# Changes to a minibinder against an Acinetobacter Knr4/Smi1-like protein

The target is a Knr4/Smi1-like domain-containing protein from Acinetobacter.

Target sequence: MIIQKLKQHFINQNLRINQPTTLLEILKFEQKYEVKLPQIFKEYFILFNGTGEANFGDEGYSFFSLTEFRPTKDLKGLENFPHANCFVFSEFLLWVTAYAVKLDEYGNELGIYEICNTHNKVCHHFEEFISMIMTNNCDHLP

Starting binder: MSSEERRKARKEFKKDLEEFKKKHPKAPSRYESREDHIELLAELAKDNPAAKAFFEAILKKVNG

Here is the predicted structure of the unmutated complex.
């Protein structure tokens, strides 16, 4: 399973990882933000819950916990980010760039968008993003 | 820059970033501070040619 591989990838780098969250905390999040999370993100938060902001692996990325996972519209400087319903899940080297997932009302991923001077879609699914990091693929990511 | 050279340059730059965090333990990792972080990271990398080249390449890509 890709989430367990991601968790092990950072453990192999001797990176401290967050304490996993619970289904109850996920349900509270979904109620608060009126959103349905994709199954892969629920797995991510329950099995791994990220590395924590500014806690970078060897590739330069940190991955956010559920409490750090926030919509772009709630972040100072991103109130007018051009893509609706985007939640930020990762940052690179203290926000030199960052990445958000766009969701529909049914919990489908609509794309992974970069947050830097440009706001382009870099891939479609969280699984693709994770795979690019674990394989050190620099074609679409720094 | 080869994949191995890039990987090594990332590790060197990560060391500079960790040193920065030790000096500024309460500095927020957030978008509103991005421009200040870019300036600080550039200053940290300036005396290491590999780290400087790596960071300049990153900025060209993300500012594109």
């Amino acid at each position: 399973m890709i989430i367990q591989k991601l968790k092990q990838h950072f453990i192999n780098q001797n990176l401290r990882i967050n304490q996993p969250t619970t289904l109850l905390e996920i349900l509270k999040f979904e109620q608060k933000y009126e959103v349905k999370l994709p199954q892969i993100f629920k797995e991510y938060f329950i099995l791994f819950n990220g590395t924590g902001e500014a806690n970078f692996g060897d590739e330069g990325y940190s991955f956010f916990s559920l409490t750090e996972f926030r919509p772009t519209k709630d972040l100072k400087g991103l109130e007018n980010f051009p893509h609706a319903n985007c939640f930020v899940f990762s940052e690179f080297l203290l926000w030199v760039t960052a990445y958000a997932v766009k969701l529909d009302e049914y919990g489908n991923e609509l794309g992974i968008y970069e947050i830097c001077n440009t706001h382009n879609k870099v891939c479609h699914h969280f699984e693709e993003f994770i795979s690019m990091i674990m394989t050190n693929n620099c074609d679409h990511l720094p | 820059m080869s994949s191995e050279e890039r990987r090594k340059a990332r590790k060197e730059f990560k060391k500079d970033l960790e040193e920065f965090k030790k000096k500024h333990p309460k500095a927020p990792s957030r978008y509103e501070s991005r421009e200040d972080h870019i300036e600080l990271l550039a200053e940290l990398a300036k005396d290491n040619p590999a780290a400087k080249a790596f960071f300049e390449a990153i900025l060209k890509k993300v500012n594109g």

All structures and outcomes here are computed predictions, with nothing measured in a laboratory.

## The binder's central loop, helix 2 and C-terminus

In round 1, the p.Arg30Gly variant is predicted to bind better and becomes the current lead. Binder Arg30, in the central loop, only grazes target Trp95, and glycine stays at the edge of target Glu53 and Trp95. The benefit may come from glycine's greater backbone freedom.

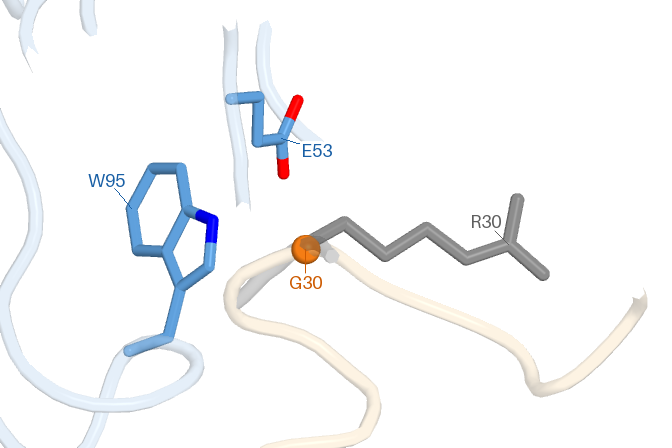
The p.Arg30Gly change, with the old residue in gray, the new in orange, and target Glu53 and Trp95 in blue. In every panel, a dashed line is a polar contact in that particular model; the text follows the consensus of the predictions, so the two can differ.

In round 2, the affinity of the p.Val62Thr, p.Asn63Tyr variant is estimated to be far lower than the current lead's. In helix 3, binder Val62 rests on target Cys116, and both replaced residues hydrogen-bond to target Asn117. The variant cannot be placed reliably, so its contacts are unknown.

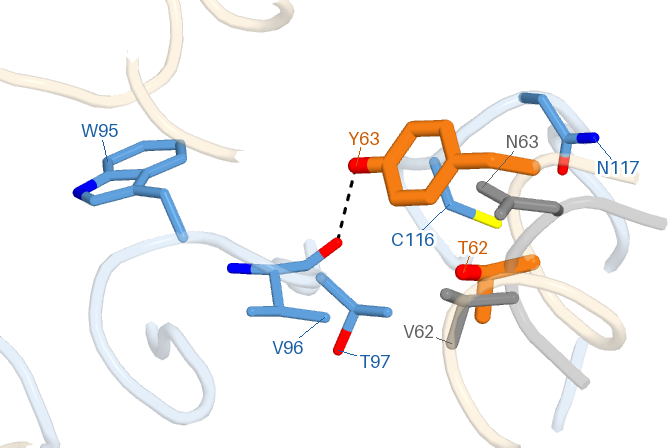
The p.Val62Thr and p.Asn63Tyr changes, with target Val96, Cys116 and Asn117.

The round 3 binder, bearing p.Glu32Asp, p.Arg34Lys and p.Ile38Ala, is predicted to engage the target far less tightly. Binder Glu32 pairs with target Lys76; in helix 2, Arg34 hydrogen-bonds to target Trp95, Val96 and Asn117, while binder Ile38 is peripheral. Shorter side chains might not reach these partners, but no dependable binding arrangement emerges to show this.

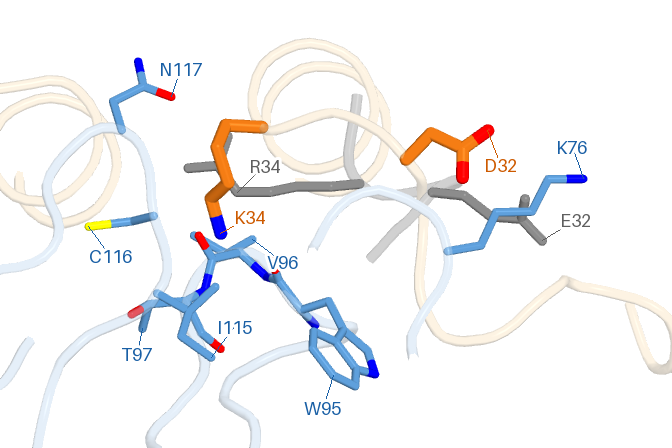
The p.Arg34Lys and p.Glu32Asp changes overlaid on the earlier pose, with target Lys76, Trp95, Val96 and Asn117.

With p.Gly64Gln in round 4, the modelled complex seems about as tightly bound, and the change is not kept. Either terminal residue merely brushes target Thr118.

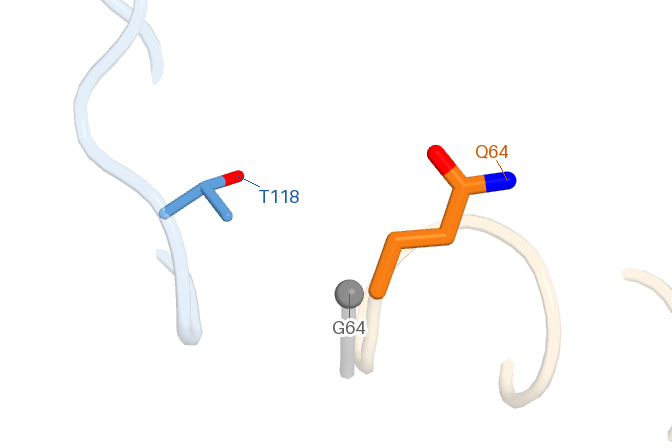
The p.Gly64Gln change beside target Thr118.

## The binder's helical faces

Round 5 combines p.Lys14Ala, p.Glu18Gln and p.Lys61Arg, which make predicted binding far better and are carried forward. In helix 1, Ala14 gives up lysine's salt bridge to target Asp58, which binder Lys11 now supplies. Binder Gln18 lies against target Phe56 and hydrogen-bonds to Asn55, where glutamate made little contact.

In helix 3, Arg61 trades lysine's bonds to the target backbone at Cys138 and Leu141 for one at His140, a salt bridge with Glu114 and packing against Leu141 and Pro142. Its broad, charged tip plausibly suits this site, although the changes share the credit.

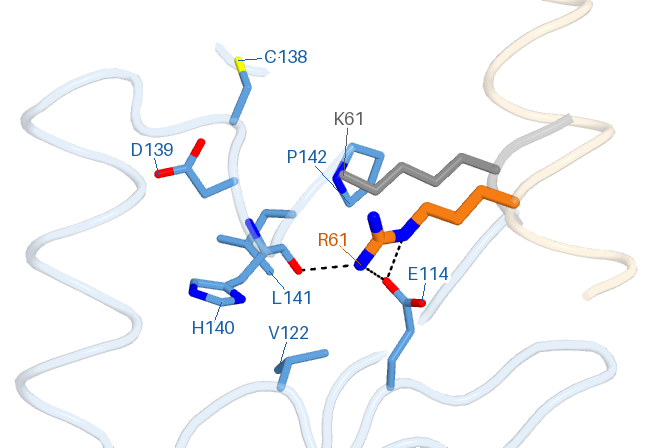
The p.Lys61Arg change, with target Glu114, His140, Leu141 and Pro142.

In round 6, it would seem that p.Arg10Pro leaves predicted affinity far lower. Proline still meets target Glu59 but loses arginine's contact with Phe92 and hydrogen bond to Asn136. Lacking a backbone NH, it probably also disturbs helix 1.

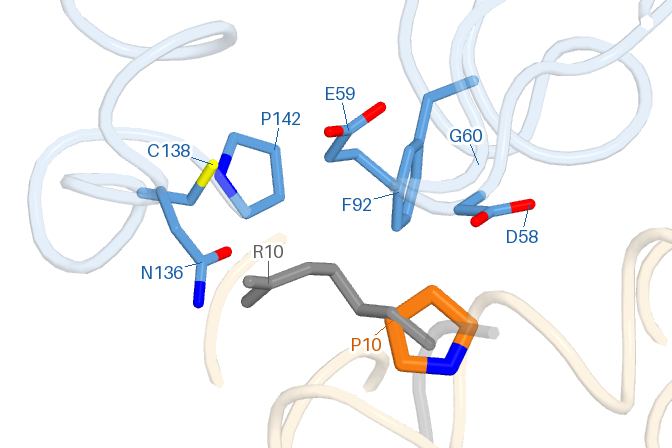
The p.Arg10Pro change, with target Glu59, Phe92 and Asn136.

The round 7 variant, p.Arg7His with p.His37Trp and p.Gly64Asn, is predicted to bind worse and is dropped. Binder His7 gains a hydrogen bond to target Asn136, and binder Asn64 stays peripheral. In helix 2, Trp37 still touches target Leu94 but loses histidine's bond to its backbone, a possible cause of the decline.

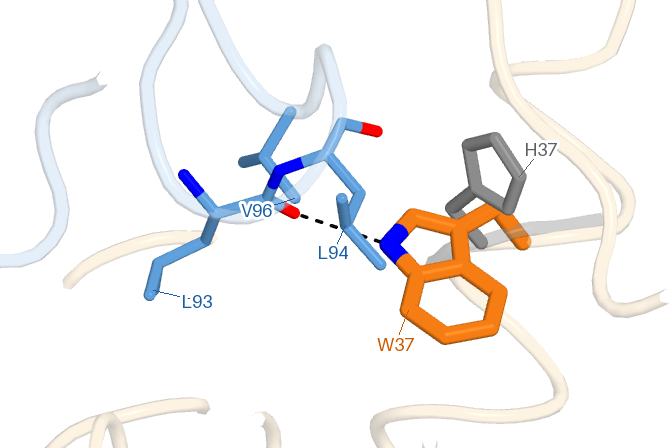
The p.His37Trp change, with target Leu93, Leu94 and Val96.

In round 8, affinity with p.Arg34Tyr, p.Ile58Gln and p.Val62Ser is estimated to be far below the current lead's. Binder Tyr34 keeps the bond to target Val96 but loses arginine's packing on Trp95 and Val96 and its bond to Asn117. Binder Gln58 shifts from target Phe92 to Pro142, and binder Ser62 lets go of target Cys116 and the Asn117 backbone. Polar replacements at 58 and 62 probably suit these largely nonpolar surfaces poorly.

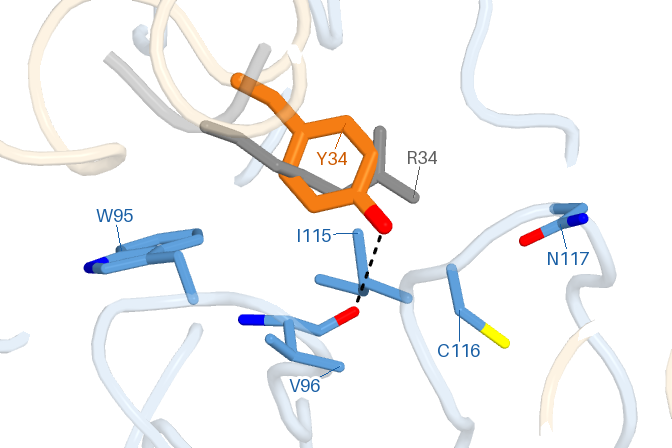
The p.Arg34Tyr change, with the old binder overlaid on the new pose beside target Trp95, Val96, Cys116 and Asn117.

The round 9 binder, bearing p.Phe13Trp, p.Gly30Gln and p.Val62Thr, is expected to engage the target less tightly. Binder Trp13 reaches target Val96 as well as Leu93, and binder Gln30 settles against target Trp95. Binder Thr62 retains contact with target Cys116 but loses the backbone bond to Asn117. The added packing apparently fails to offset the costs.

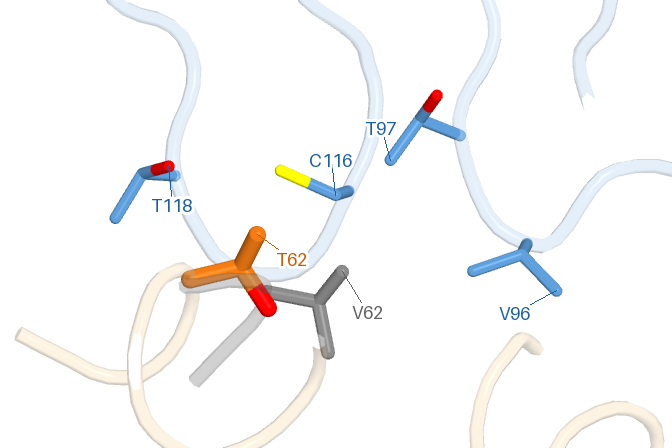
The p.Val62Thr change, with target Val96, Thr97 and Cys116.

## Around target Leu94 and Trp95

With p.Ser29Pro and p.Tyr31Lys in round 10, the modelled complex seems much more loosely bound. Binder Tyr31 covers target Gly77, Leu78, Trp95 and Ile115 and bonds to the Cys116 backbone, whereas lysine retains only Trp95. A flexible, charged chain is probably a poor substitute for a ring on this hydrophobic patch. Binder Pro29, which makes no lasting contact, may also contribute.

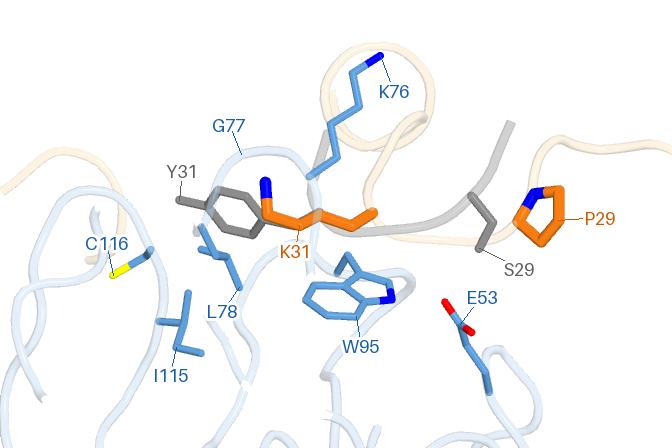
The p.Tyr31Lys and p.Ser29Pro changes, with target Glu53, Leu78, Trp95 and Ile115.

In round 11, p.His37Lys makes the binder's predicted binding worse. Like tryptophan, lysine keeps contact with target Leu94 but loses the bond to its backbone. This isolated change strengthens the inference that histidine's hydrogen-bond geometry matters.

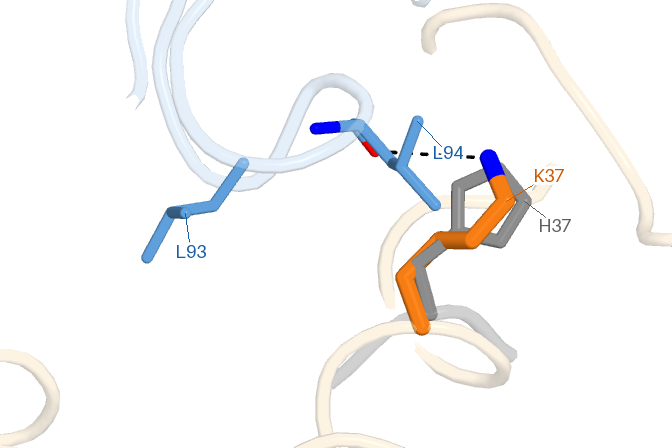
The p.His37Lys change beside target Leu93 and Leu94.

In round 12, p.Ser29Pro and p.Gly30Arg appear to leave computed affinity far lower. Binder Pro29 gains contact with target Ala54 and a backbone bond to Trp95, while binder Arg30 remains marginal. These local contacts do not explain the loss; a stiffer loop might.

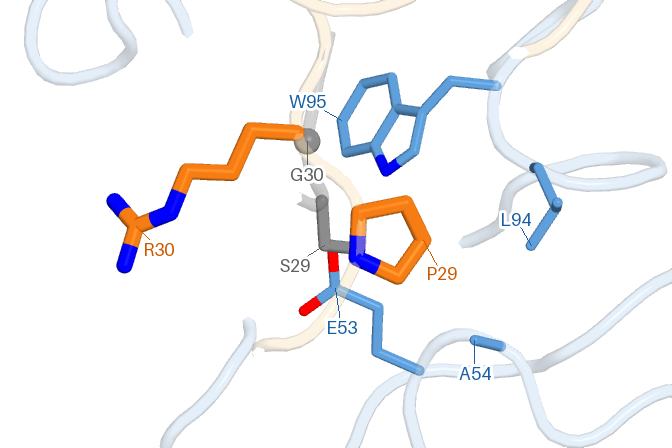
The p.Ser29Pro and p.Gly30Arg changes, with target Glu53, Ala54, Leu94 and Trp95.

## The target's Phe56 loop, Trp95 patch and C-terminal tail

The round 13 variant, p.Arg7Leu with p.Gln18Arg, shows no clear predicted gain or loss and is set aside. Binder Leu7 touches target Glu59 as well as Asn136. Binder Arg18 bonds to the target Phe56 backbone, replacing glutamine's packing there and its bond to Asn55. Both positions may be tolerant, or the effects may cancel.

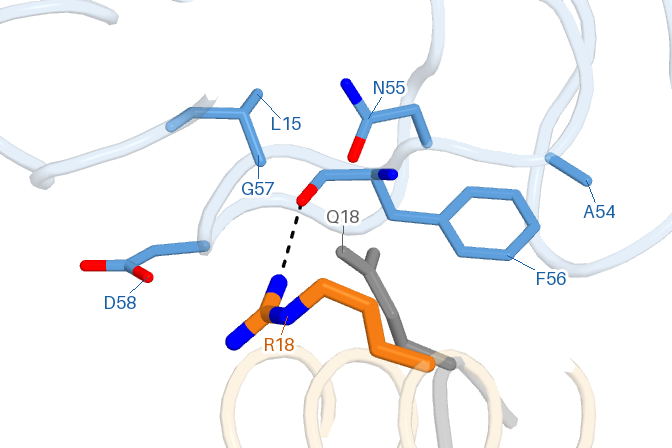
The p.Gln18Arg change, with target Asn55, Phe56 and Asp58.

In round 14, the p.Gly30Gln variant's affinity is estimated to be lower than the current lead's. Both residues only skim target Glu53 and Trp95, so lost contacts offer no explanation. Together with round 1, this suggests that the loop favors a shape most accessible to glycine.

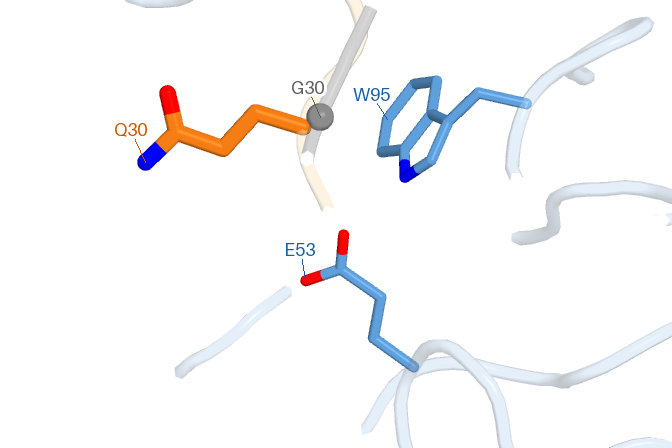
The p.Gly30Gln change beside target Glu53 and Trp95.

The round 15 binder, bearing p.Tyr31Phe and p.Arg61Lys, is predicted to engage the target less tightly. Binder Phe31 preserves the ring's packing but has no hydroxyl to bond to the target Cys116 backbone. Binder Lys61 exchanges arginine's salt bridge, backbone bond and packing for a bond to the target Cys138 backbone. Either change could be responsible.

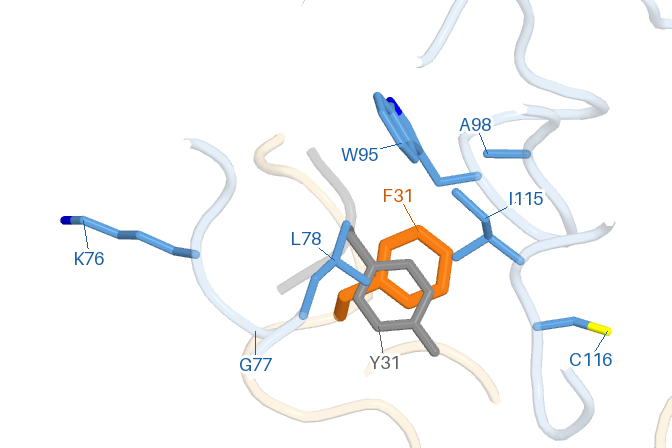
The p.Tyr31Phe change, with target Leu78, Trp95, Ile115 and Cys116.

With p.Arg6Val, p.Arg7His and p.Arg61Asp in round 16, the modelled complex seems far more loosely bound. Binder Val6 loses contact with target Cys138, while binder His7 again bonds to target Asn136. Binder Asp61 keeps only target Pro142, and its negative charge may be repelled by target Glu114.

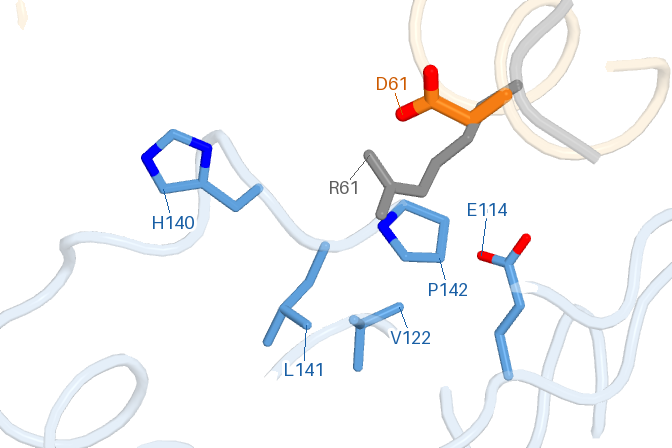
The p.Arg61Asp change, with target Glu114, His140, Leu141 and Pro142.

In round 17, p.Arg6Tyr and p.Lys21Leu make predicted binding better, and both are kept. Binder Tyr6 contacts target Pro142 in addition to Cys138. At the other end of helix 1, Leu21 spans target Phe56 and Leu94, where lysine met only Leu94. Broader nonpolar packing is a plausible reason, though neither change is tested alone.

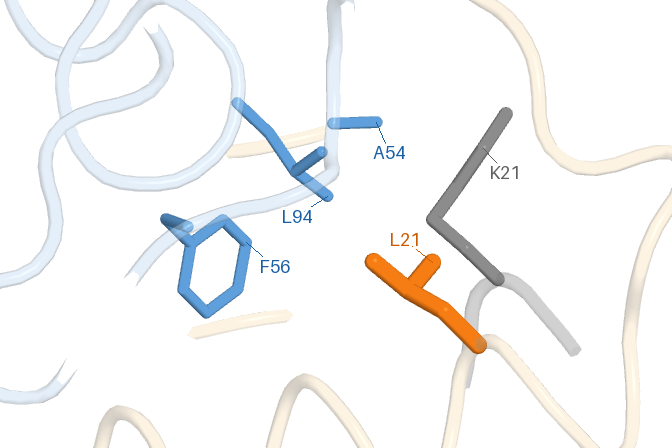
The p.Lys21Leu change, with target Ala54, Phe56 and Leu94.

## The whole interface

The round 17 design is the best overall and is predicted to bind far better than the start. It carries p.Arg6Tyr, p.Lys14Ala, p.Glu18Gln, p.Lys21Leu, p.Arg30Gly and p.Lys61Arg.

Final binder: MSSEEYRKARKEFAKDLQEFLKKHPKAPSGYESREDHIELLAELAKDNPAAKAFFEAILKRVNG

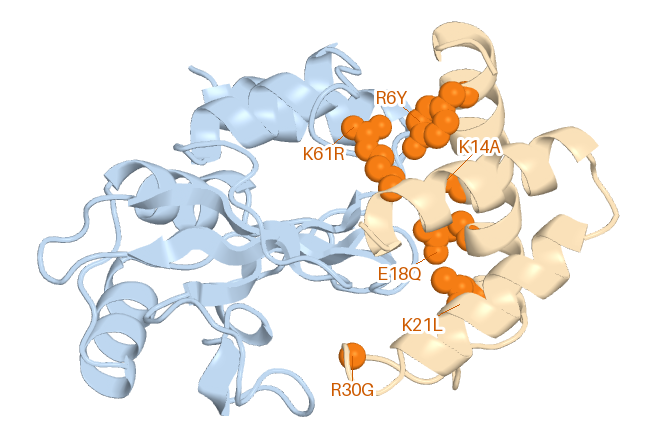
The final complex, with the target in pale blue, the binder in pale orange and side chains that differ from the start as orange spheres.

The predictions favor nonpolar coverage of target Phe56, Leu93 and Leu94, supplied by binder Phe13, Ala14, Leu17 and Leu21. They also favor binder Tyr6 against the target's tail, Tyr31 on the patch around target Trp95, and aliphatic side chains at binder positions 58 and 62 against target Phe92 and Cys116.

Around this packing, the favored designs place hydrogen-bond donors toward the target backbone: binder Arg10 and Arg61 at the C-terminal tail, Arg34 at target Trp95 and Val96, and binder His37 at target Leu94. Single changes support binder Arg10, Gly30 and His37 and suggest tolerance at 64; the other preferences rest on combined changes or modelled contacts.

On the binder, the predictions disfavor proline at 10, arginine or glutamine at 30, and lysine at 37. With less certain attribution, they also argue against proline at 29, lysine at 31, replacement of Arg34, polar residues at 58 and 62, and a negative charge at 61.